# Substitutions in a nanobody against a Barstar family protein

The target is a Barstar family protein from Hymenobacter: MVVVIDARQITDHVSFHTVFAQAFGFPEFYGKNMEAWIDCMSYLDQSTARMTTVHCEAGSAVTLRLDYAADFLERLPMIFQDLIECSAFVNWRRAVNNMPGILILAYHN

The starting nanobody, numbered sequentially along its chain, is: QVQLVESGGGLVQAGGSLRLSCAASRRLFRYVPMAWFRQAPGKEREFVAKIESGDGRTTYGDSVKGRFTISRDNAEYLVYLQMDSLKPEDTAVYYCAADVSIKIGGRREPKYYWGQGTQVTVSS

Co-folded model of the target and the binder:
């Protein structure tokens, strides 16, 4: 499964959370911080957790395709780094809990 | 790398004070609650204190409430445990821990990522 993010829509921390909440269908109580982002993205293979409307099958992964990734990195290097770190953290915490990785980052210009 | 490294343990007289430090990797420090646990010889590991990553809300075990204070230094990725009015009963190995619990099937199972521990000995 592939979810596409147009990184040109990200201009600050607020828009980062808005774009991801729309793309993955985060709940209205979404806290709009990276802790909340990690929690939402950790359950993409568990539709019953109701943290997103976008799901994959158990044992599968979601490819997050970032369009205009070079532009994103140049404009917002700190937000770009947060995305990389938190995606890696999602997979790492799942591994510590004996769960398969769930996120794959792909960059597209 | 993911690491937790405690320091500041040692020998102290009853009634004295000691401050423990935990150096945490940026990844753990930024995203999960941090905690202190302790284990005395022949006893189970006991919760001491916890500090949330976001709002910094703190929680304490009943046996240390009012005497111990957990805090964090966000610039240096350090978690502290200030221990005042120490008693011989506080003698234990103290562990820094990160709460890496995740829900599985709607149920959160406790899971901690542990440091190596530091010895605190309180003499009379």
């Amino acid at each position: 499964m592939v979810v596409v993010i147009d990184a040109r829509q990200i201009t600050d921390h607020v828009s980062f959370h808005t774009v991801f909440a729309q793309a993955f269908g985060f709940p209205e109580f979404y806290g709009k911080n990276m802790e909340a982002w990690i929690d939402c993205m950790s359950y993409l293979d568990q539709s019953t957790a109701r943290m997103t409307t976008v799901h994959c099958e158990a044992g599968s992964a979601v490819t997050l395709r970032l369009d205009y990734a070079a532009d994103f990195l140049e404009r917002l290097p700190m937000i770009f780094q947060d995305l990389i770190e938190c995606s890696a953290f999602v997979n790492w915490r799942r591994a510590v809990n004996n769960m398969p990785g769930i996120l794959i980052l792909a960059y597209h210009n | 790398q993911v690491q937790l490294v405690e320091s500041g343990g040692g020998l102290v007289q009853a009634g004295g004070s000691l401050r423990l430090s935990c150096a945490a990797s940026r990844r753990l420090f930024r995203y999960v609650p941090m905690a202190w646990f302790r284990q005395a010889p022949g006893k189970e590991r006991e919760f001491v204190a916890k500090i949330e990553s976001g709002d910094g809300r703190t929680t304490y075990g009943d046996s240390v409430k009012g005497r111990f204070t957990i805090s964090r230094d966000n610039a240096e990725y350090l978690v502290y445990l200030q221990m005042d009015s120490l008693k011989p009963e506080d003698t234990a190995v103290y562990y820094c821990a990160a709460d890496v619990s995740i829900k599985i099937g709607g149920r959160r199972e406790p899971k901690y990522y542990w440091g190596q521990g530091t010895q605190v000995t309180v003499s009379s």

Every structure and binding effect described here is computed, not measured.

## R26N, V100A, I102L and Y113L

Would this variant hurt the binder's grip? No, predicted binding holds steady. Position 26 gives up its salt bridge to target E85, and the small A100 loses side-chain contact with target W92, R93 and V96. Meanwhile, L102 trades target M99 for R93 and R94, and L113 still meets target W92. Gains may offset losses. Only improvements are carried forward, so the starting design stays.

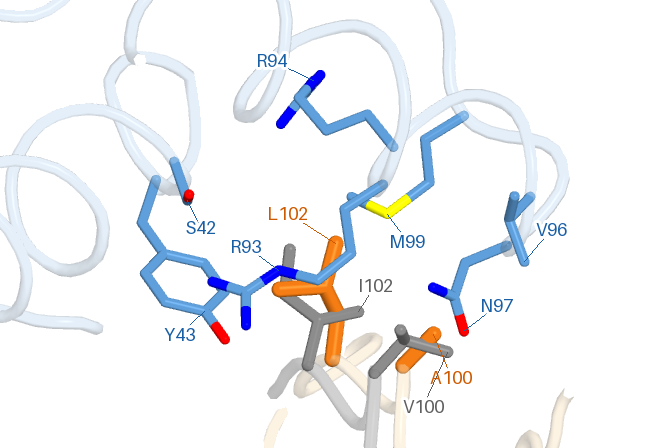
I102L and V100A near target Y43, R93 and V96, with old side chains gray, new ones orange and target residues blue. Here and below, any dashes link polar atoms that lie close in one sampled model; a bond that most other predictions lack is treated as absent in the text.

## K111P

Is K111P an improvement or a regression? A large regression in predicted binding. This CDR3 lysine only grazes target V96 and N97, so its contacts hardly explain the drop. Proline restricts the backbone and may distort the loop, where binder G105 loses its hydrogen bond to target Q46.

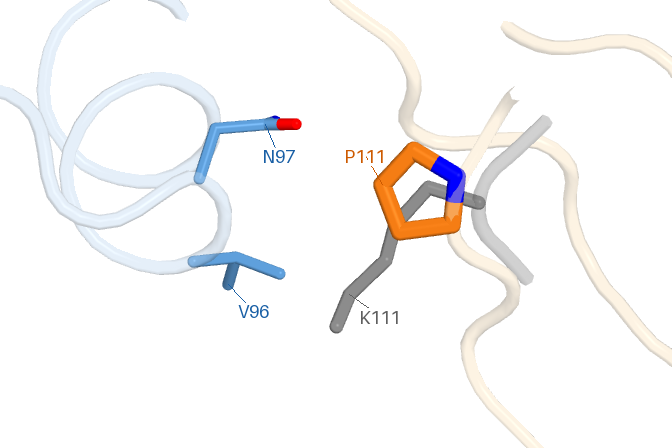
K111P beside target V96 and N97.

## S101P

What does S101P do to the modelled interaction? It loosens it. Serine and proline both make only faint contact with target R93, and the bond from G105 to target Q46 disappears. The first variant loses that bond without harm, so strain in CDR3 is the likelier cause.

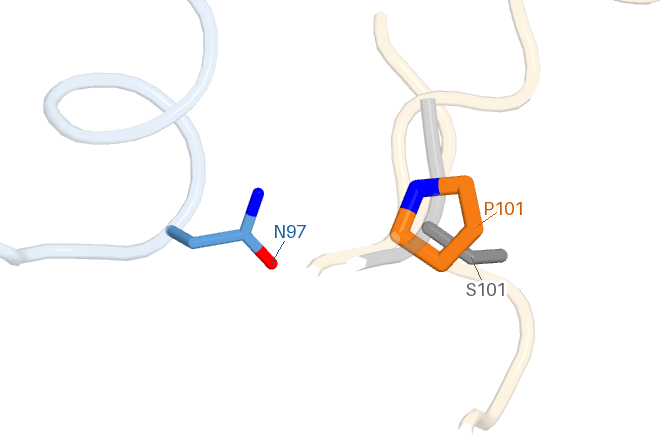
S101P beside target N97.

## V32T

Gain, loss or no change from V32T? No predicted change. Threonine has nearly the shape of valine, and it preserves this CDR1 contact with target F89 despite its hydroxyl.

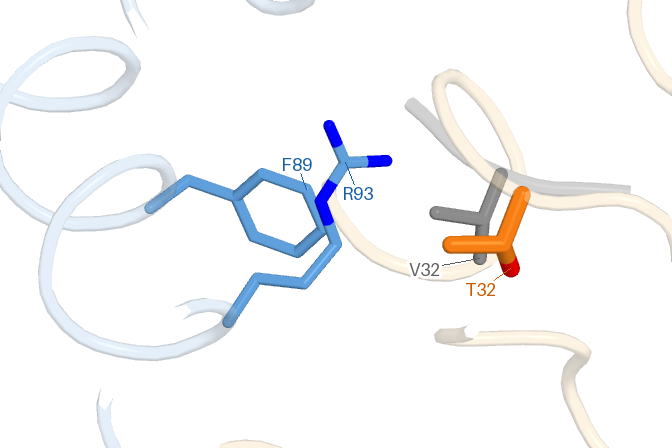
V32T near target F89 and R93.

## G105S

Does G105S reduce binding? No, binding is expected to hold. This CDR3 position hydrogen-bonds to target Q46 through its backbone, which serine can offer as well as glycine.

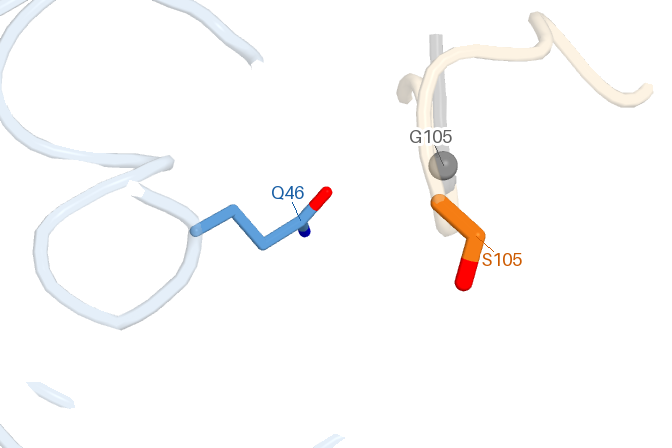
G105S beside target Q46.

## S101T

Would S101T weaken the binder's hold? No, the computed hold is about the same. Threonine, like serine, merely brushes target R93, although neighbouring I102 gains contact with target R93 and R94. This tolerance suggests that proline's trouble here lies in the backbone.

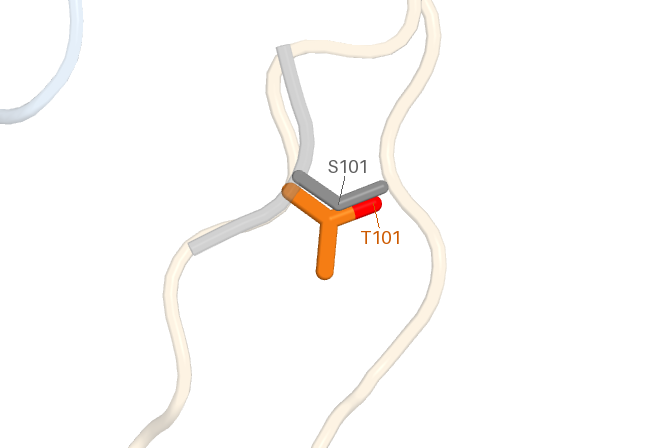
S101T, with no target residue close enough to draw.

## R27E, L28Y, Y31W and I102T

Is this variant a step up or down from the best design so far? A step down in predicted binding. In CDR1, the larger Y28 and W31 touch more of the target, but E27 abandons target F89 and puts a negative charge near target E85. In CDR3, T102 exchanges target Y43, N97 and M99 for R93 alone. Repulsion and lost packing are both plausible causes, and this variant cannot separate them.

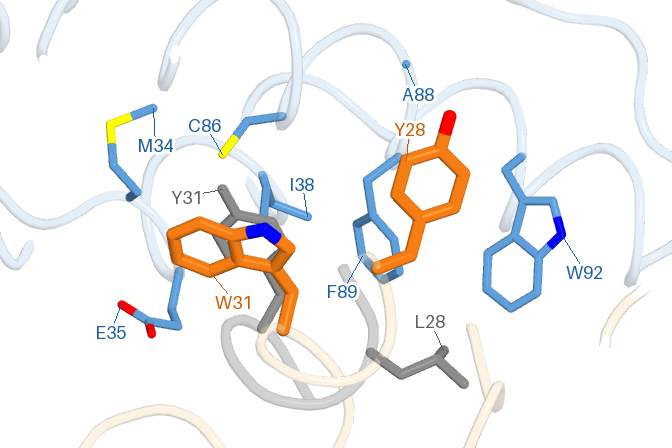
Y31W and L28Y near target M34, I38, F89 and W92.

## G54P

How does G54P affect the interaction? Hardly at all in the prediction. This CDR2 position lies at the fringe of target E35 with either residue, and its backbone apparently accepts proline.

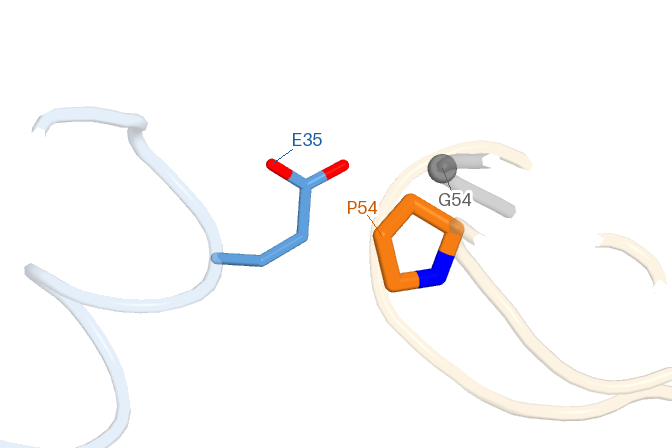
G54P beside target E35.

## V100L

Does V100L bring a gain, a loss or neither? Neither, as modelled. Leucine keeps target W92 and the backbone hydrogen bond to target N97, but lets go of R93 and V96, while binder Y113 leaves W92. The backbone bond, which alanine also keeps, may matter more than the exact side chain.

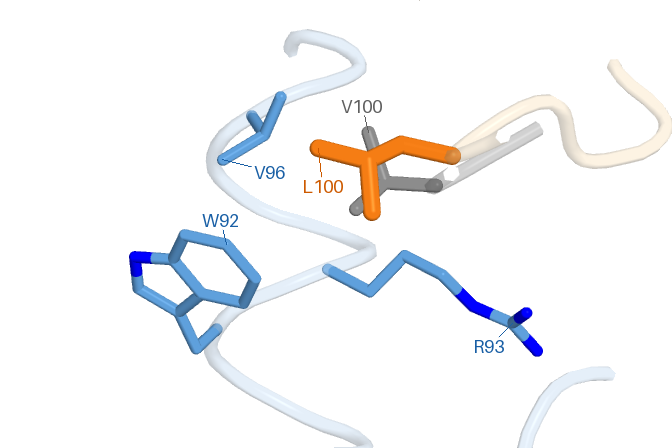
V100L near target W92, R93 and V96.

## R26F, L28V, Y31D and V100I

Does this variant reduce binding? Yes, predicted binding falls. I100 retains valine's contacts, V28 shifts from target W92 to C86 and F89, and F26 cannot form the salt bridge to target E85. D31 replaces a ring lying against target I38, C86 and F89 with an acid beside target E35. That looks like the poorest match, though it is never tested alone.

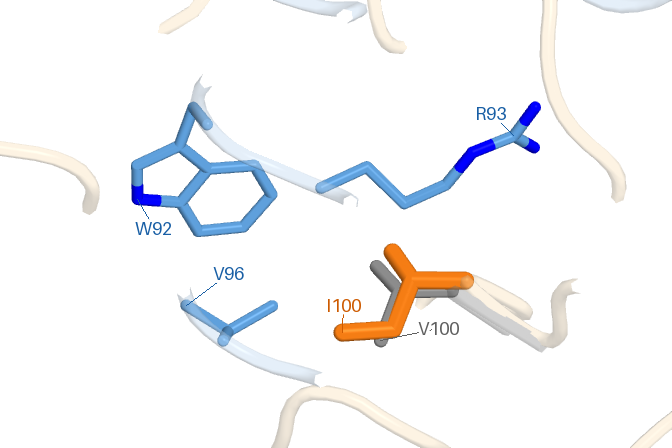
V100I near target W92, R93 and V96.

## I102M

Would I102M hurt the binder's grip? No, it improves predicted binding and becomes the best design so far. Isoleucine rests against target Y43, N97 and M99. Methionine keeps these and also reaches target R93 and R94, although the bond from G105 to target Q46 is lost. Its long, flexible side chain probably fills this site more completely.

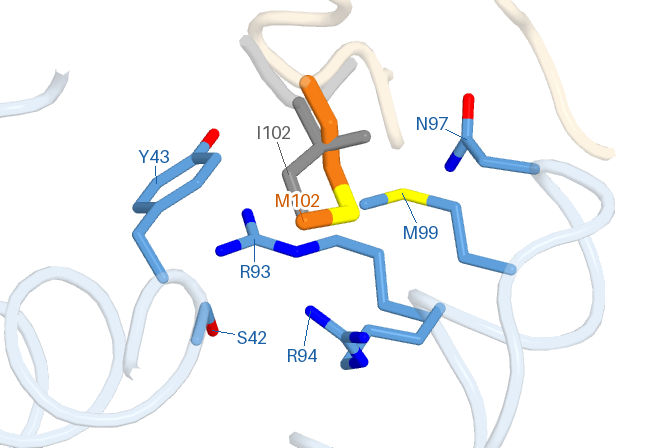
I102M among target Y43, R93, R94, N97 and M99.

## I104R

Is I104R an improvement or a regression on the M102 design? Neither; the two are predicted to be on par. Arginine turns a glancing contact with target N97 into a hydrogen bond to its backbone. The cost of ordering a long, well-hydrated side chain may cancel the benefit.

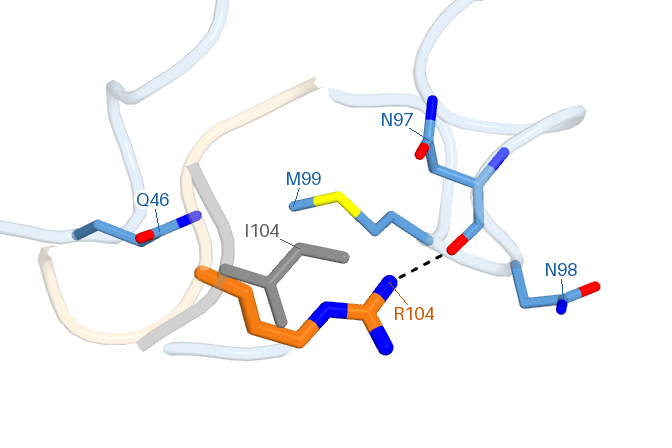
I104R near target N97, N98 and M99.

## K103Y

What does K103Y do to the interaction? Nothing notable to its computed strength. Tyrosine keeps lysine's packing and backbone hydrogen bond with target Y43 and adds a backbone bond to target Q46. An extra contact need not mean a better design.

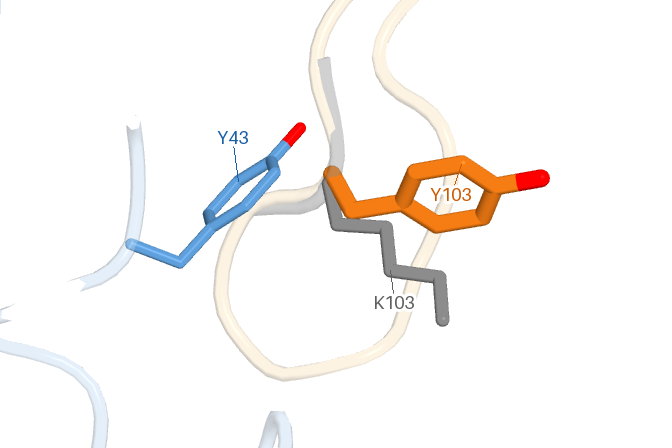
K103Y beside target Y43.

## L28T

Gain, loss or no change from L28T? A predicted gain, so T28 joins M102 in the best design so far. Leucine leans on target W92, whereas threonine sits against target E85, C86 and F89, and binder F29 takes over at W92. Binder Y31 swaps target F89 for E35, and binder R26 loses its salt bridge. The smaller residue seems to let CDR1 settle into a better arrangement.

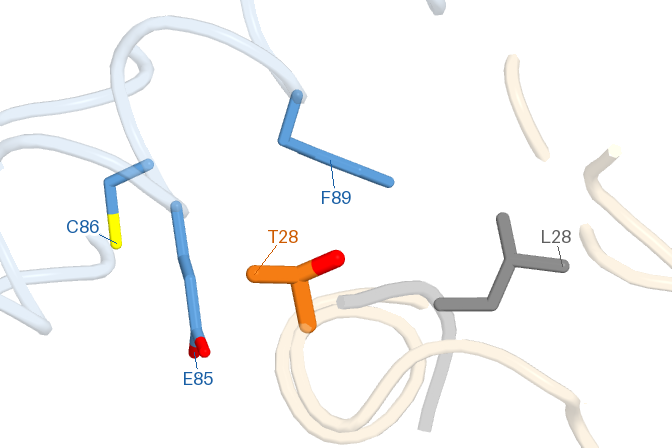
L28T near target E85, C86 and F89, with the old binder laid onto the new pose.

## F29R

Does F29R reduce binding? Yes, modelled binding weakens. Phenylalanine lies against target W92, while arginine finds no lasting partner, and binder T28 slips off target E85 and C86. A nonpolar residue here may support the new CDR1 arrangement.

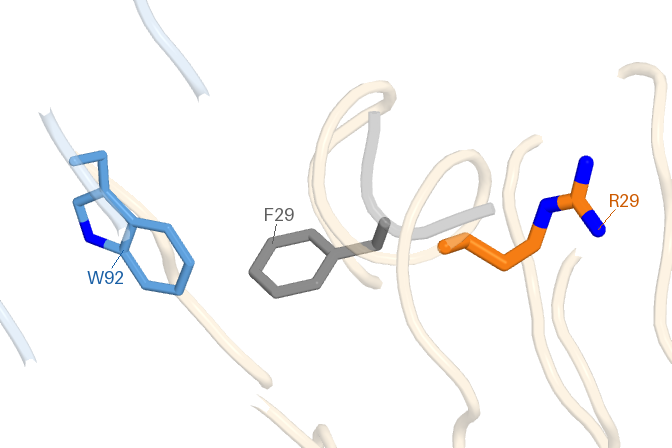
F29R beside target W92.

## F29L, V32L, K103Y and I104R

Would this variant loosen the binder's hold? No, predicted binding improves, and all four substitutions are carried forward. L29 only skims target F89 and W92, so the earlier ring contact appears dispensable, and L32 maintains contact with target F89. Y103 adds its backbone bond to target Q46, while R104 bonds to the backbone of target N97 and lies against target M99. Neither K103Y nor I104R helps alone on the earlier design, so the gain may come from the leucines or from the combination.

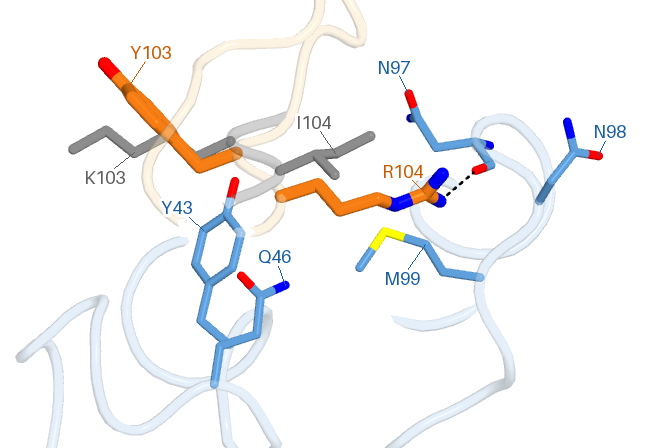
K103Y and I104R near target Y43, Q46, N97 and M99.

## Y103L

Is Y103L better or worse than the best design so far? Neither, by prediction. Leucine preserves the backbone bonds to target Y43 and Q46 and still rests on Y43, so an aromatic ring seems unnecessary.

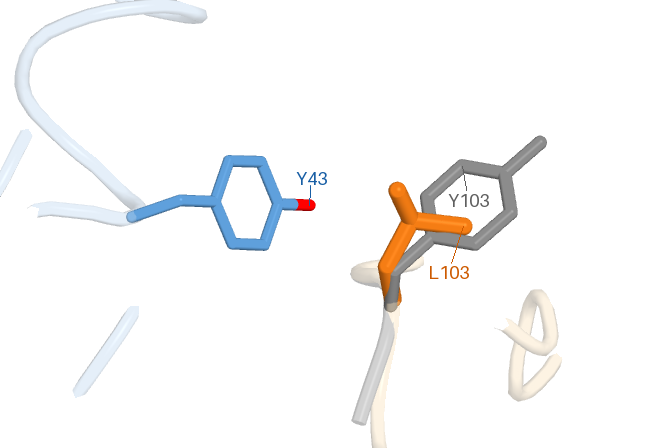
Y103L beside target Y43.

## S53D

What happens to the interaction with S53D? It is expected to hold. In CDR2, a hydrogen bond to target E35 gives way to a close pair of negative charges. The contacts do not explain why this costs so little.

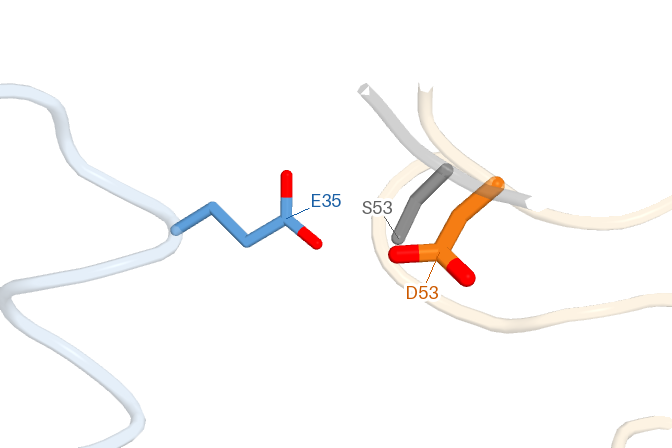
S53D beside target E35.

## M102N

Gain, loss or no change from M102N? A large predicted loss. Asparagine hydrogen-bonds to target Y43 and still touches N97, but no longer reaches target R93, R94 or M99. A polar bond apparently cannot replace methionine's broad packing.

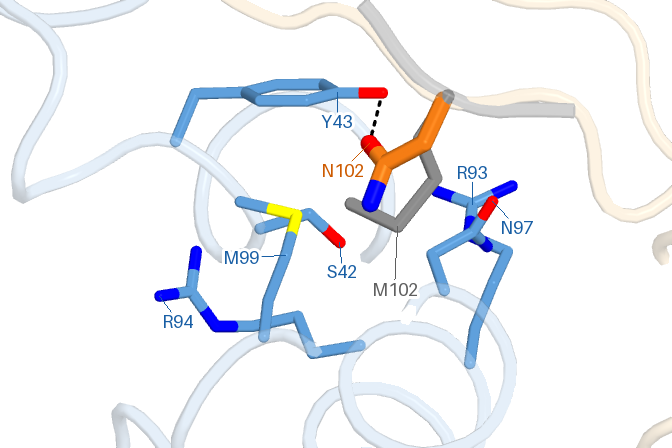
M102N among target Y43, R93, R94, N97 and M99.

## The final design

The best design overall carries L28T, F29L, V32L, I102M, K103Y and I104R: QVQLVESGGGLVQAGGSLRLSCAASRRTLRYLPMAWFRQAPGKEREFVAKIESGDGRTTYGDSVKGRFTISRDNAEYLVYLQMDSLKPEDTAVYYCAADVSMYRGGRREPKYYWGQGTQVTVSS

It is predicted to bind far better than the starting nanobody, and its interface is modelled with confidence.

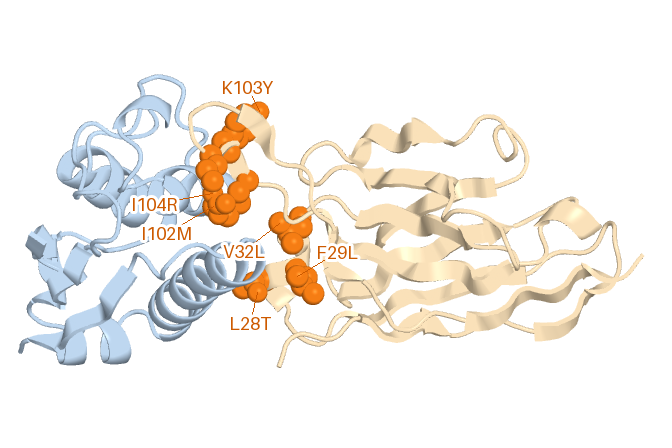
The final complex, with the target pale blue, the binder pale orange and side chains that differ from the start as orange spheres.

## What this target wants from a binder

The predictions favor a long, nonpolar side chain at binder position 102, reaching among target Y43, R93, R94, N97 and M99. Methionine does best of those tried, plausibly because even the target's arginines offer nonpolar stems to lie against. Nearby, binder positions 100 and 103 supply backbone hydrogen bonds to target N97, Y43 and Q46. Position 100 accepts valine or leucine, and 103 accepts lysine, tyrosine or leucine.

In CDR1, the predictions favor a small threonine at 28 against target E85 and F89, and a nonpolar residue over arginine at 29. The final design also covers target M34, E35, I38 and C86 with Y31, target F89 with L32, and target W92 with V2, V100 and Y113. Binder R27 pairs its positive charge with target D82 and E85.

The predictions argue most clearly against proline at CDR3 positions 101 and 111 and a short polar residue at 102. Acids at binder positions 27 and 31 are also suspect, though they appear only alongside other substitutions, and an acid at 53 is tolerated. Overall, the modelled gains seem to depend more on how side chains fit and loops settle than on added hydrogen bonds.